# Mutating a nanobody against a cupin domain protein

The surface in question belongs to a cupin domain protein from Oceanospirillales. It combines stretches of β-strand with neighbouring loops, and presents a mixture of aromatic, small polar and charged side chains to a nanobody (VHH) binder.

Target sequence: MSAEQANLFHEAPINPDREFQEKLIGNSGFTLERIVSHGHRTPDGEWYTSDDEEWVTVLAGSATLQLENRKEPYELKAGDYLTIPANTRHRVEWTDETCDTVWLALHVRGQS

Starting nanobody: QVQLVESGGGLVQTGGSLRLSCAASGRTSSINAMGWFRQAPGKEREFVSSIRTDIPYKFYANSVKGRFTISRDNAKNTVYLQMNSLKAEDTAVYYCAAFTEPYTVKSDPSDVDYWGQGTQVTVSS

A model of the two together, with the target as the first chain:
Amino acid sequence: MSAEQANLFHEAPINPDREFQEKLIGNSGFTLERIVSHGHRTPDGEWYTSDDEEWVTVLAGSATLQLENRKEPYELKAGDYLTIPANTRHRVEWTDETCDTVWLALHVRGQS
Amino acid sequence: QVQLVESGGGLVQTGGSLRLSCAASGRTSSINAMGWFRQAPGKEREFVSSIRTDIPYKFYANSVKGRFTISRDNAKNTVYLQMNSLKAEDTAVYYCAAFTEPYTVKSDPSDVDYWGQGTQVTVSS
Repeated sequence: MSAEQANLFHEAPINPDREFQEKLIGNSGFTLERIVSHGHRTPDGEWYTSDDEEWVTVLAGSATLQLENRKEPYELKAGDYLTIPANTRHRVEWTDETCDTVWLALHVRGQS
Repeated sequence: QVQLVESGGGLVQTGGSLRLSCAASGRTSSINAMGWFRQAPGKEREFVSSIRTDIPYKFYANSVKGRFTISRDNAKNTVYLQMNSLKAEDTAVYYCAAFTEPYTVKSDPSDVDYWGQGTQVTVSS
């Protein structure tokens, strides 16, 4: 397998109704994905959860992320990250409407 | 190109449980997420839950969180919906749904690429 150069800030297809998602690398133990948002947010009345732990960071732009078990949302700007424990319900409350928000998300298989 | 077959519906009393199954066949490698919608008489079809096929990332409507659990058997291309603590308002036809888009799954029925035939769930007091 040969090395390939790429850039996390490369242009993503613009879709006003859904985020762009791209798997970067992974195996049975983890998946790393790049996500691009532009004003996207979790639909009203919905929550996300995963059996995997998720380490997520914002590389550009800004967003607000709400965990179900926390009263105050997290405000995330470029360089901020957090780890969402497995089976923790969460939602994206807001992403910047004026620029792309570039996320990097690492999903790690949970230990039993 | 993809067929979805639901099973597990039926009649149950309030507080009871049911487990729905949906088996996918055909070009299943094109499916990026599977899930469930429901439709009560006279109402619009509404999102219940979905799961991505590449990672166990699960989505739930607020009305079912804590009561319903979605899961997937990768080897069988089958998704399950475990429905606990059932209420009268859960009475509906439940439809299996599949999404082929490589992007984040939306809860809008218009984003669904394949539908099952539906299975009736009736919750009586």

All structures and effects on binding described here are computed by a model, and none is measured at the bench. Numbering runs sequentially along each chain, following no antibody scheme. Each trial mutates the incumbent, the best binder so far. At first this is the starting nanobody, which the model cannot place reliably on the target.

## Trial 1: isoleucine in place of Tyr57

What happens when CDR2, the binder's second variable loop, trades an aromatic ring for a branched hydrocarbon?

Prediction: Isoleucine in place of Tyr57 is predicted to impair binding. Neither version has a dependable pose, so no contact can be blamed.

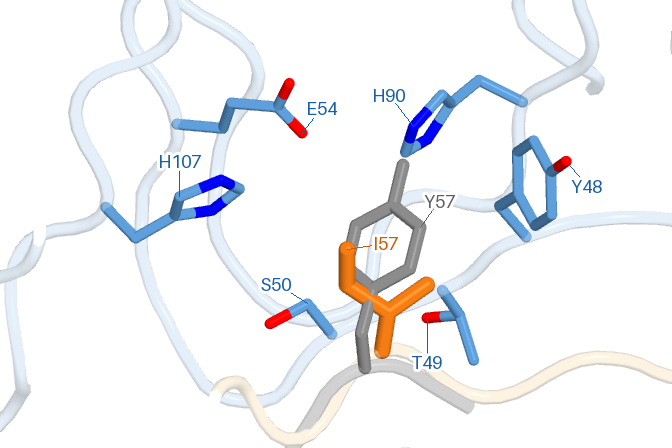
Isoleucine (orange) in place of the binder's Tyr57 (gray), with target residues including Tyr48, Thr49 and Ser50 in blue. Throughout, dashed lines are the polar contacts of just the one model drawn; the description keeps to bonds found in a majority of the models.

## Trial 2: tyrosine in place of Asp111

How does CDR3 respond to a large neutral ring where it has a small acid?

Prediction: Tyrosine in place of Asp111 is a predicted loss. The binder's placement stays uncertain, leaving the cause unknown.

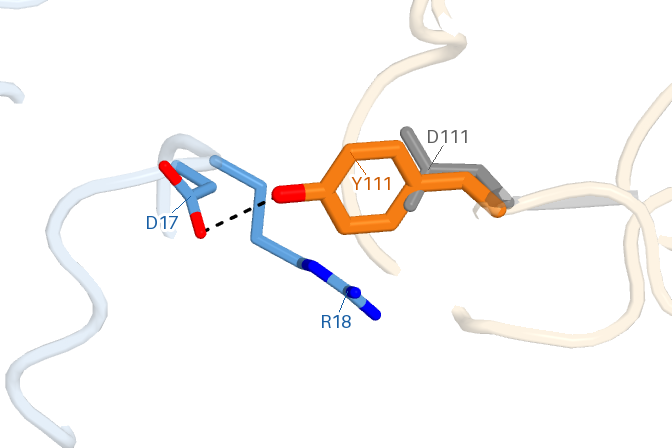
Tyrosine in place of the binder's Asp111, with target Asp17 and Arg18.

## Trial 3: asparagine in place of Asp111

What if the same position loses its charge but keeps its shape?

Prediction: Asparagine in place of Asp111 is also inferior by the score. Both replacements remove a negative charge, which may matter, but there is no trustworthy pose to check this against.

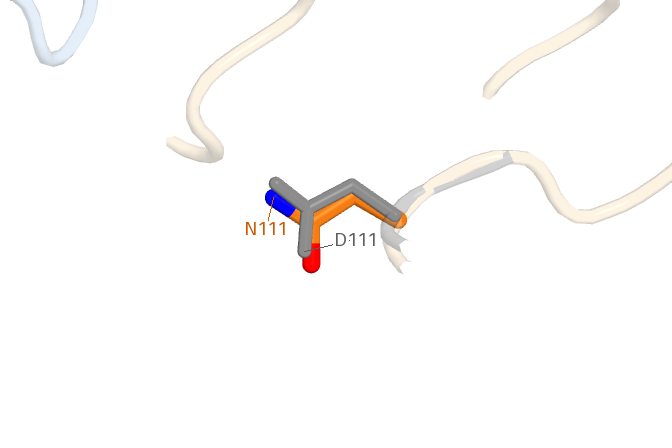
Asparagine in place of Asp111, with the old binder laid onto the new pose and no target residue near enough to draw.

## Trial 4: lysine in place of Arg52, histidine in place of Tyr57

What do a different positive side chain and a smaller ring do in CDR2?

Prediction: Together, Lys52 and His57 are predicted to be harmful. The complex remains unresolved, and the two effects cannot be separated.

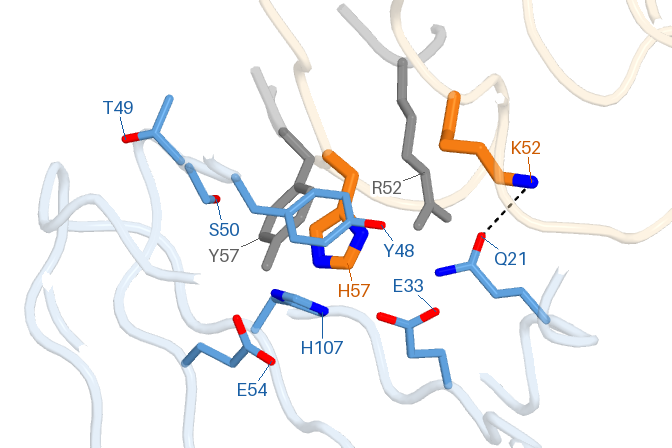
Lysine in place of the binder's Arg52 and histidine in place of its Tyr57, with target residues including Gln21, Glu33 and Tyr48.

## Trial 5: asparagine in place of Pro56, arginine in place of Lys58

How does CDR2 fare with a freer backbone beside a broader positive group?

Prediction: The binder with Asn56 and Arg58 is predicted to bind worse. It finds no clear seat on the target, so contacts offer no explanation.

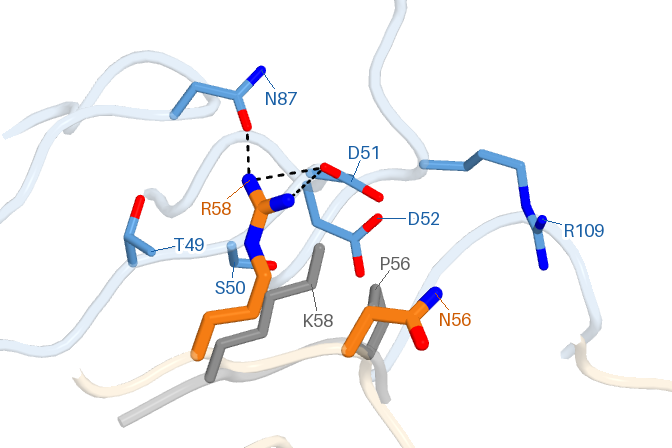
Asparagine in place of the binder's Pro56 and arginine in place of its Lys58, with target residues including Thr49, Ser50, Asp51 and Asp52.

## Trial 6: tyrosine in place of Ser107

What follows from carrying a CDR3 hydroxyl on a much bulkier side chain?

Prediction: Tyrosine in place of Ser107 brings a predicted loss. The pose is too doubtful to show whether bulk is responsible.

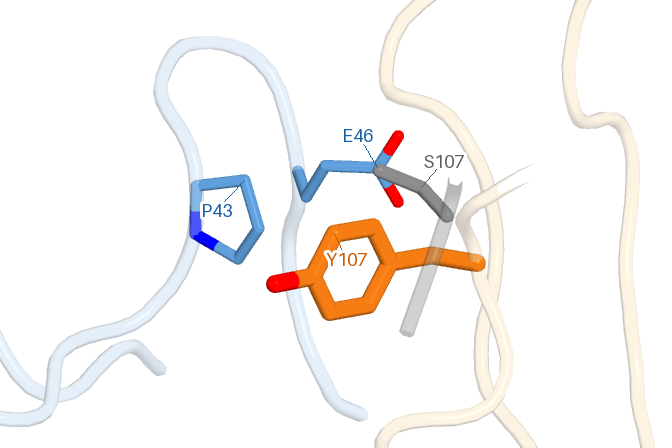
Tyrosine in place of the binder's Ser107, with target Pro43 and Glu46.

## Trial 7: histidine in place of Pro56, aspartate in place of Glu101

What comes of pairing a polar ring in CDR2 with a shorter acid in CDR3?

Prediction: His56 with Asp101 is predicted to impair binding. Again the model settles on no arrangement, and either mutation could be at fault.

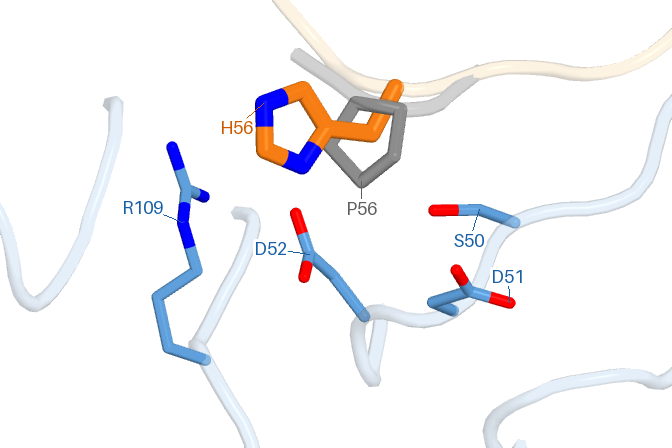
Histidine in place of the binder's Pro56, with target Ser50, Asp51, Asp52 and Arg109.

## Trial 8: tryptophan in place of Glu101, tyrosine in place of Ser107

How does CDR3 take two large aromatic side chains at once?

Prediction: The Trp101 and Tyr107 pair is inferior by the score. The added ring surface yields no reliable pose, and the starting nanobody is still the incumbent.

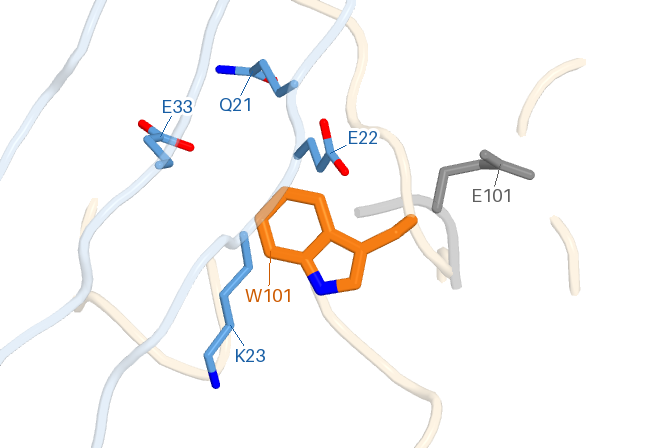
Tryptophan in place of Glu101, with the old binder laid onto the new pose beside target Gln21, Glu22, Lys23 and Glu33.

## Trial 9: asparagine in place of Tyr57, serine in place of Lys106

What happens when CDR2 and CDR3 each receive a smaller, neutral, polar residue?

Prediction: Asn57 with Ser106 is predicted to improve binding, and both pass into the new incumbent. The model now places the binder with confidence: its Asn57 hydrogen-bonds to target Ser50, and its Ser106 rests against target Arg18. Removing a lysine near that arginine plausibly relieves repulsion between positive charges, but neither mutation is tested alone, so the credit belongs to the pair.

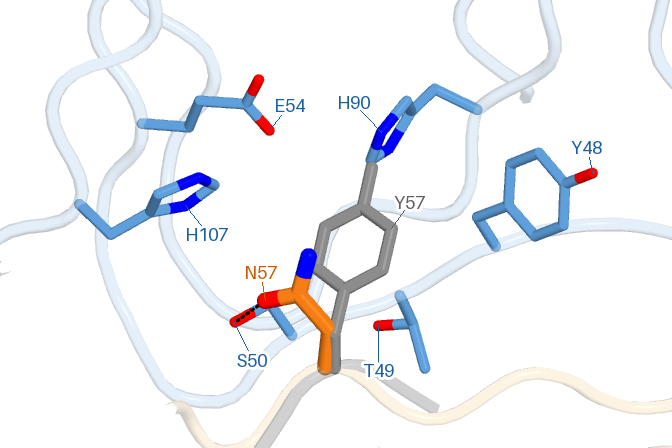
Asparagine in place of the binder's Tyr57, with target residues including Tyr48, Thr49 and Ser50.

## Trial 10: serine in place of Pro56

Does the rigid proline ring matter to CDR2?

Prediction: Serine in place of Pro56 is predicted to be harmless, with no clear gain, so the incumbent stays. The proline lies against target Asp51 and Asp52, while its backbone hydrogen-bonds to target Ser50 and the backbone of Asp51. Serine retains only the packing against Asp51. The contacts do not explain why this costs so little.

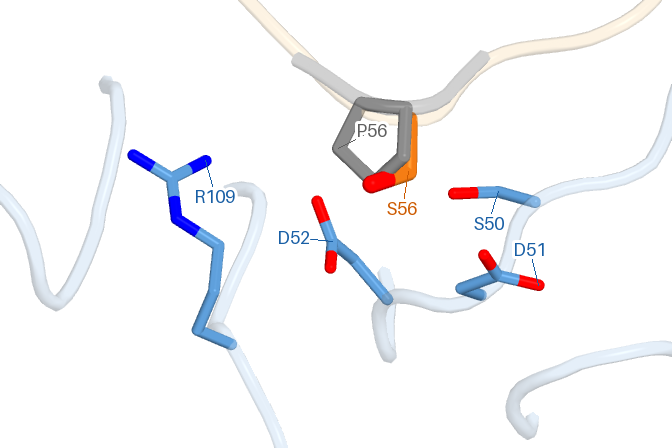
Serine in place of the binder's Pro56, with target Ser50, Asp51, Asp52 and Arg109.

## Trial 11: serine in place of Pro56, methionine in place of Lys58

What if that serine comes with a long, uncharged side chain two positions along?

Prediction: Ser56 with Met58 leaves predicted binding about level, and neither is kept. This time serine preserves the backbone's hydrogen bonds to target Ser50 and Asp51, and bonds to Asp52 as well. Methionine gives up the lysine's salt bridge to target Asp51 and leans on target Thr49 and Ser50, keeping the backbone bond to Thr49. Elsewhere, binder Asp54 comes near the similarly charged target Glu33. The new contacts may roughly offset the poorer electrostatics.

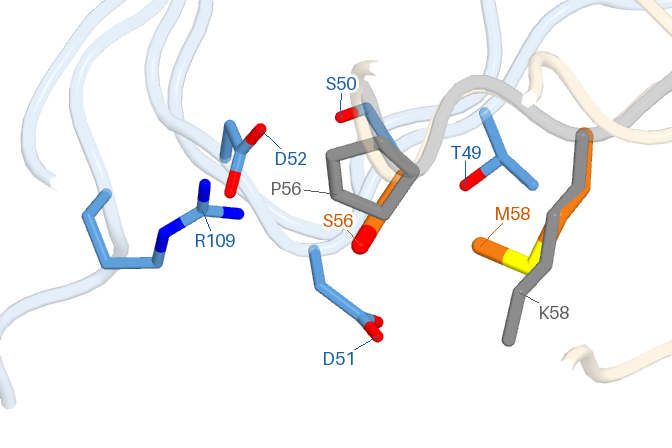
Serine in place of the binder's Pro56 and methionine in place of its Lys58, with target residues including Thr49, Ser50, Asp51 and Asp52.

## Trial 12: arginine in place of Tyr103

What does exchanging a CDR3 ring for a flexible positive side chain do?

Prediction: Arginine in place of Tyr103 is a large predicted loss. The tyrosine nestles against target Pro13, Asn15 and Arg18, with a backbone hydrogen bond to Arg18. With arginine, the whole pose becomes uncertain. A likely reading is that the ring anchors CDR3 on this target loop, whereas arginine fits poorly and brings like charges together.

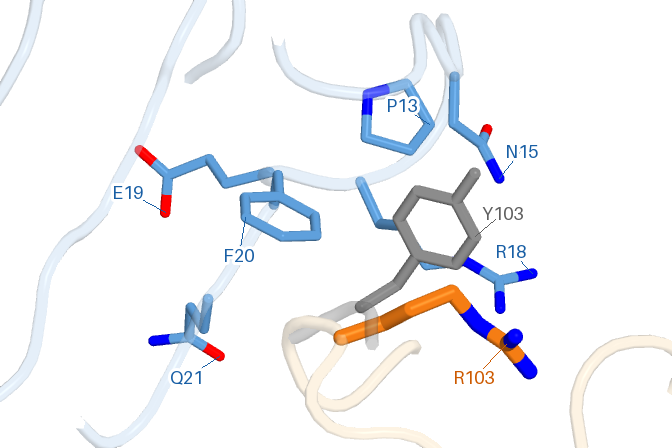
Arginine in place of the binder's Tyr103, with target residues including Pro13, Asn15, Arg18 and Phe20.

## Trial 13: threonine in place of Phe59, glutamate in place of Val105

How does the binder fare when two hydrophobic residues turn polar?

Prediction: Thr59 with Glu105 is superior by the score, and both are carried forward. Threonine packs against target Tyr48 as phenylalanine does. Glutamate only grazes that tyrosine, while valine has no consistent target contact. Binder Arg52 gains packing against target Gln21, and binder Pro56 loses its backbone bond to target Asp51. These small shifts give no clear reason for the gain, nor show which mutation supplies it.

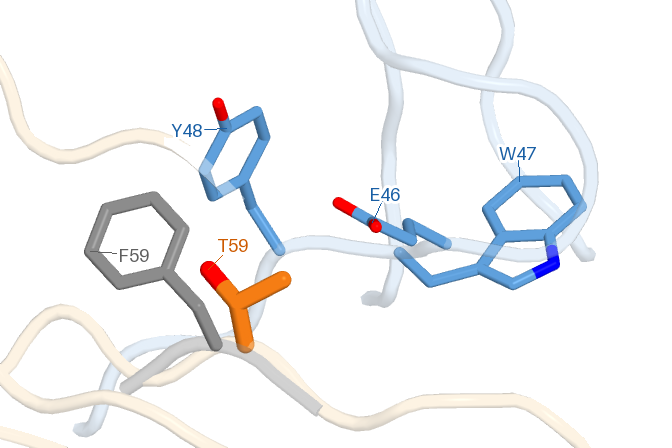
Threonine in place of the binder's Phe59, with target Glu46, Trp47 and Tyr48.

## Trial 14: phenylalanine in place of Asn57

What results when position 57 exchanges its amide for a nonpolar ring?

Prediction: With phenylalanine in place of Asn57, the nanobody is predicted to bind far better and becomes the incumbent. The hydrogen bond to target Ser50 gives way to packing against target Tyr48. Binder Pro56 recovers its backbone bond to target Asp51, and target Gln21 gains a hydrogen bond with binder Asn32 while losing its packing with binder Arg52.

Burying one ring against another probably outweighs the lost polar bond. Yet tyrosine, isoleucine and histidine here all leave the pose unsettled. The site may prefer a flat ring without polar groups, although those earlier designs also differ elsewhere, including at binder position 106.

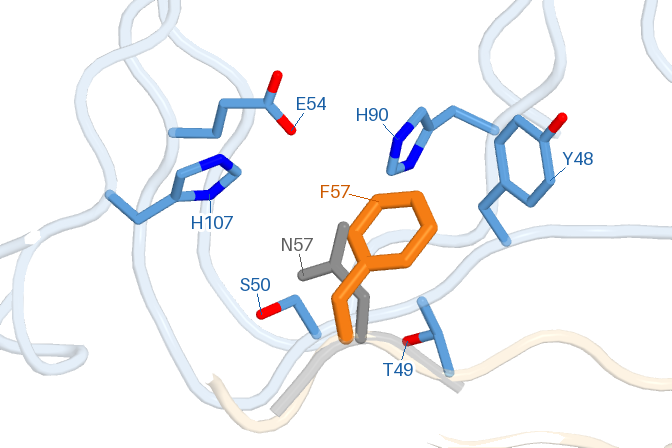
Phenylalanine in place of the binder's Asn57, with target residues including Tyr48, Ser50, His90 and His107.

## Trial 15: tyrosine in place of Lys58

How does a hydroxyl-bearing ring compare with a lysine that pairs with target Asp51?

Prediction: Tyrosine in place of Lys58 is predicted to be helpful and joins the incumbent. Both residues pack against target Thr49 and bond to its backbone. Tyrosine extends the packing across target Ser50 and Asp51, and replaces the salt bridge with a hydrogen bond to Asp51. Binder Asn62 also gains a hydrogen bond to target Arg89. Since methionine brings packing without a gain in trial 11, the advantage may lie in combining a broad ring with a polar tip.

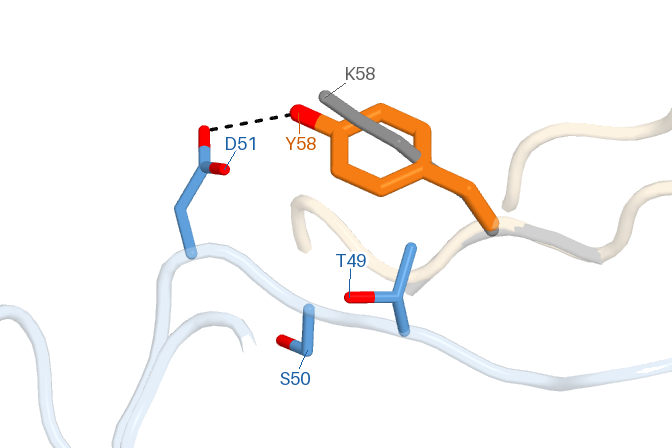
Tyrosine in place of the binder's Lys58, with target Thr49, Ser50 and Asp51.

## Trial 16: arginine in place of Tyr58

What about a side chain here that offers both a flat end group and a positive charge?

Prediction: Arginine in place of Tyr58 is predicted to impair binding severely, so tyrosine stays. Arginine keeps the backbone bond to target Thr49 and forms a salt bridge with target Asp51, but loses the packing along that stretch. Hydrogen bonds from binder Asn62 to target Arg89 and from the backbone of binder Asp111 to target Arg18 also disappear. Charge pairing appears to be a poor substitute for the ring's close fit.

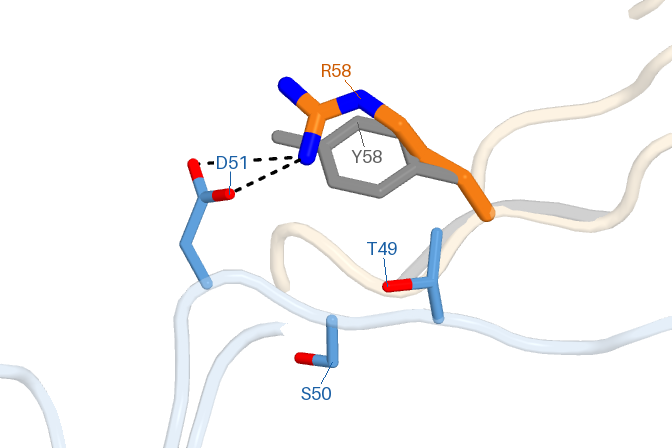
Arginine in place of the binder's Tyr58, with target Thr49, Ser50 and Asp51.

## Trial 17: asparagine in place of Asp113

What is the effect of neutralizing a CDR3 acid that pairs with target Arg18?

Prediction: Asparagine in place of Asp113 is about even by the score, and the incumbent is retained. The salt bridge dwindles to a faint contact, and target Arg18 also loses its packing with binder Ser106 and its hydrogen bond to the backbone of binder Asp111. These contacts seem to contribute little overall, perhaps because water competes well for the charged groups.

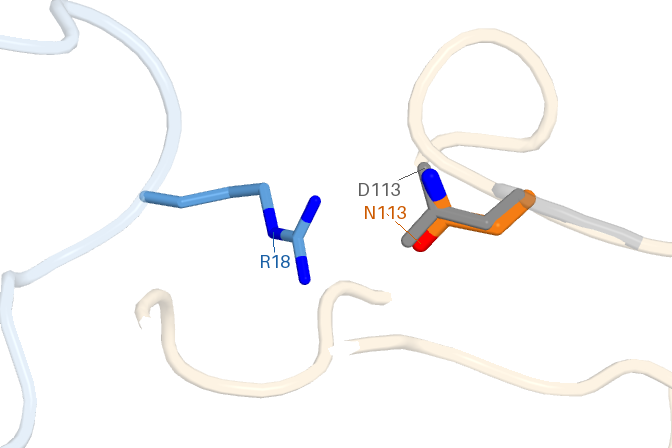
Asparagine in place of the binder's Asp113, with target Arg18.

## The resulting design

The best design is that of trial 15, which has a confidently modelled interface and is predicted to bind far better than the start. It carries phenylalanine in place of Tyr57, tyrosine in place of Lys58, threonine in place of Phe59, glutamate in place of Val105 and serine in place of Lys106.

Final nanobody: QVQLVESGGGLVQTGGSLRLSCAASGRTSSINAMGWFRQAPGKEREFVSSIRTDIPFYTYANSVKGRFTISRDNAKNTVYLQMNSLKAEDTAVYYCAAFTEPYTESSDPSDVDYWGQGTQVTVSS

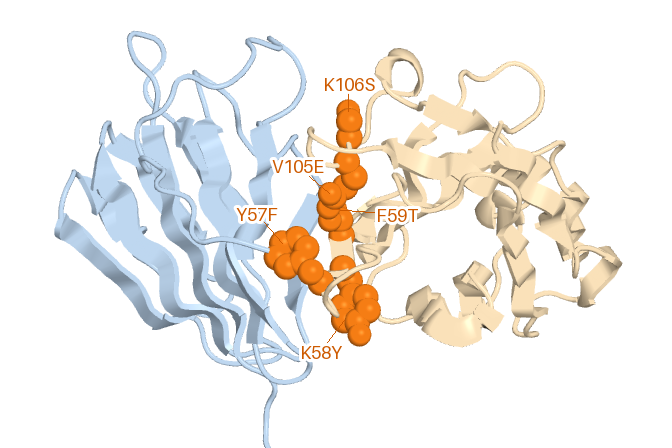
The whole final complex, with the target pale blue, the binder pale orange and the side chains that differ from the start as orange spheres.

## What this target wants from a binder

The predictions favor a binder that pairs its backbone with two stretches of the target and lays rings alongside them. Along target Gly45 to Asp51, binder Pro56, Tyr58, Tyr60 and Asn62 supply the backbone hydrogen bonds. The favored side chains here are a nonpolar aromatic at binder position 57, against target Tyr48, and a ring with a hydrogen-bond donor at 58, reaching target Asp51. Binder position 56 tolerates serine, and threonine suffices at 59.

Along target Asn15 to Gln21, binder Pro102 and Thr104 pair with the backbone, while binder Tyr103 covers target Asn15, Arg18 and Phe20. The predictions favor keeping that ring. Glutamate at binder position 105 and a small neutral residue at 106 are supported only as parts of paired mutations.

The clearest thing to avoid is arginine in place of the binder's Tyr58 or Tyr103. Replacing binder Asp111 or putting tyrosine at 107 is also disfavored, though only on evidence from uncertain poses. Salt bridges to target Asp51 and Arg18 appear dispensable, so on this surface the predictions favor well-fitted aromatic side chains over those charge pairs.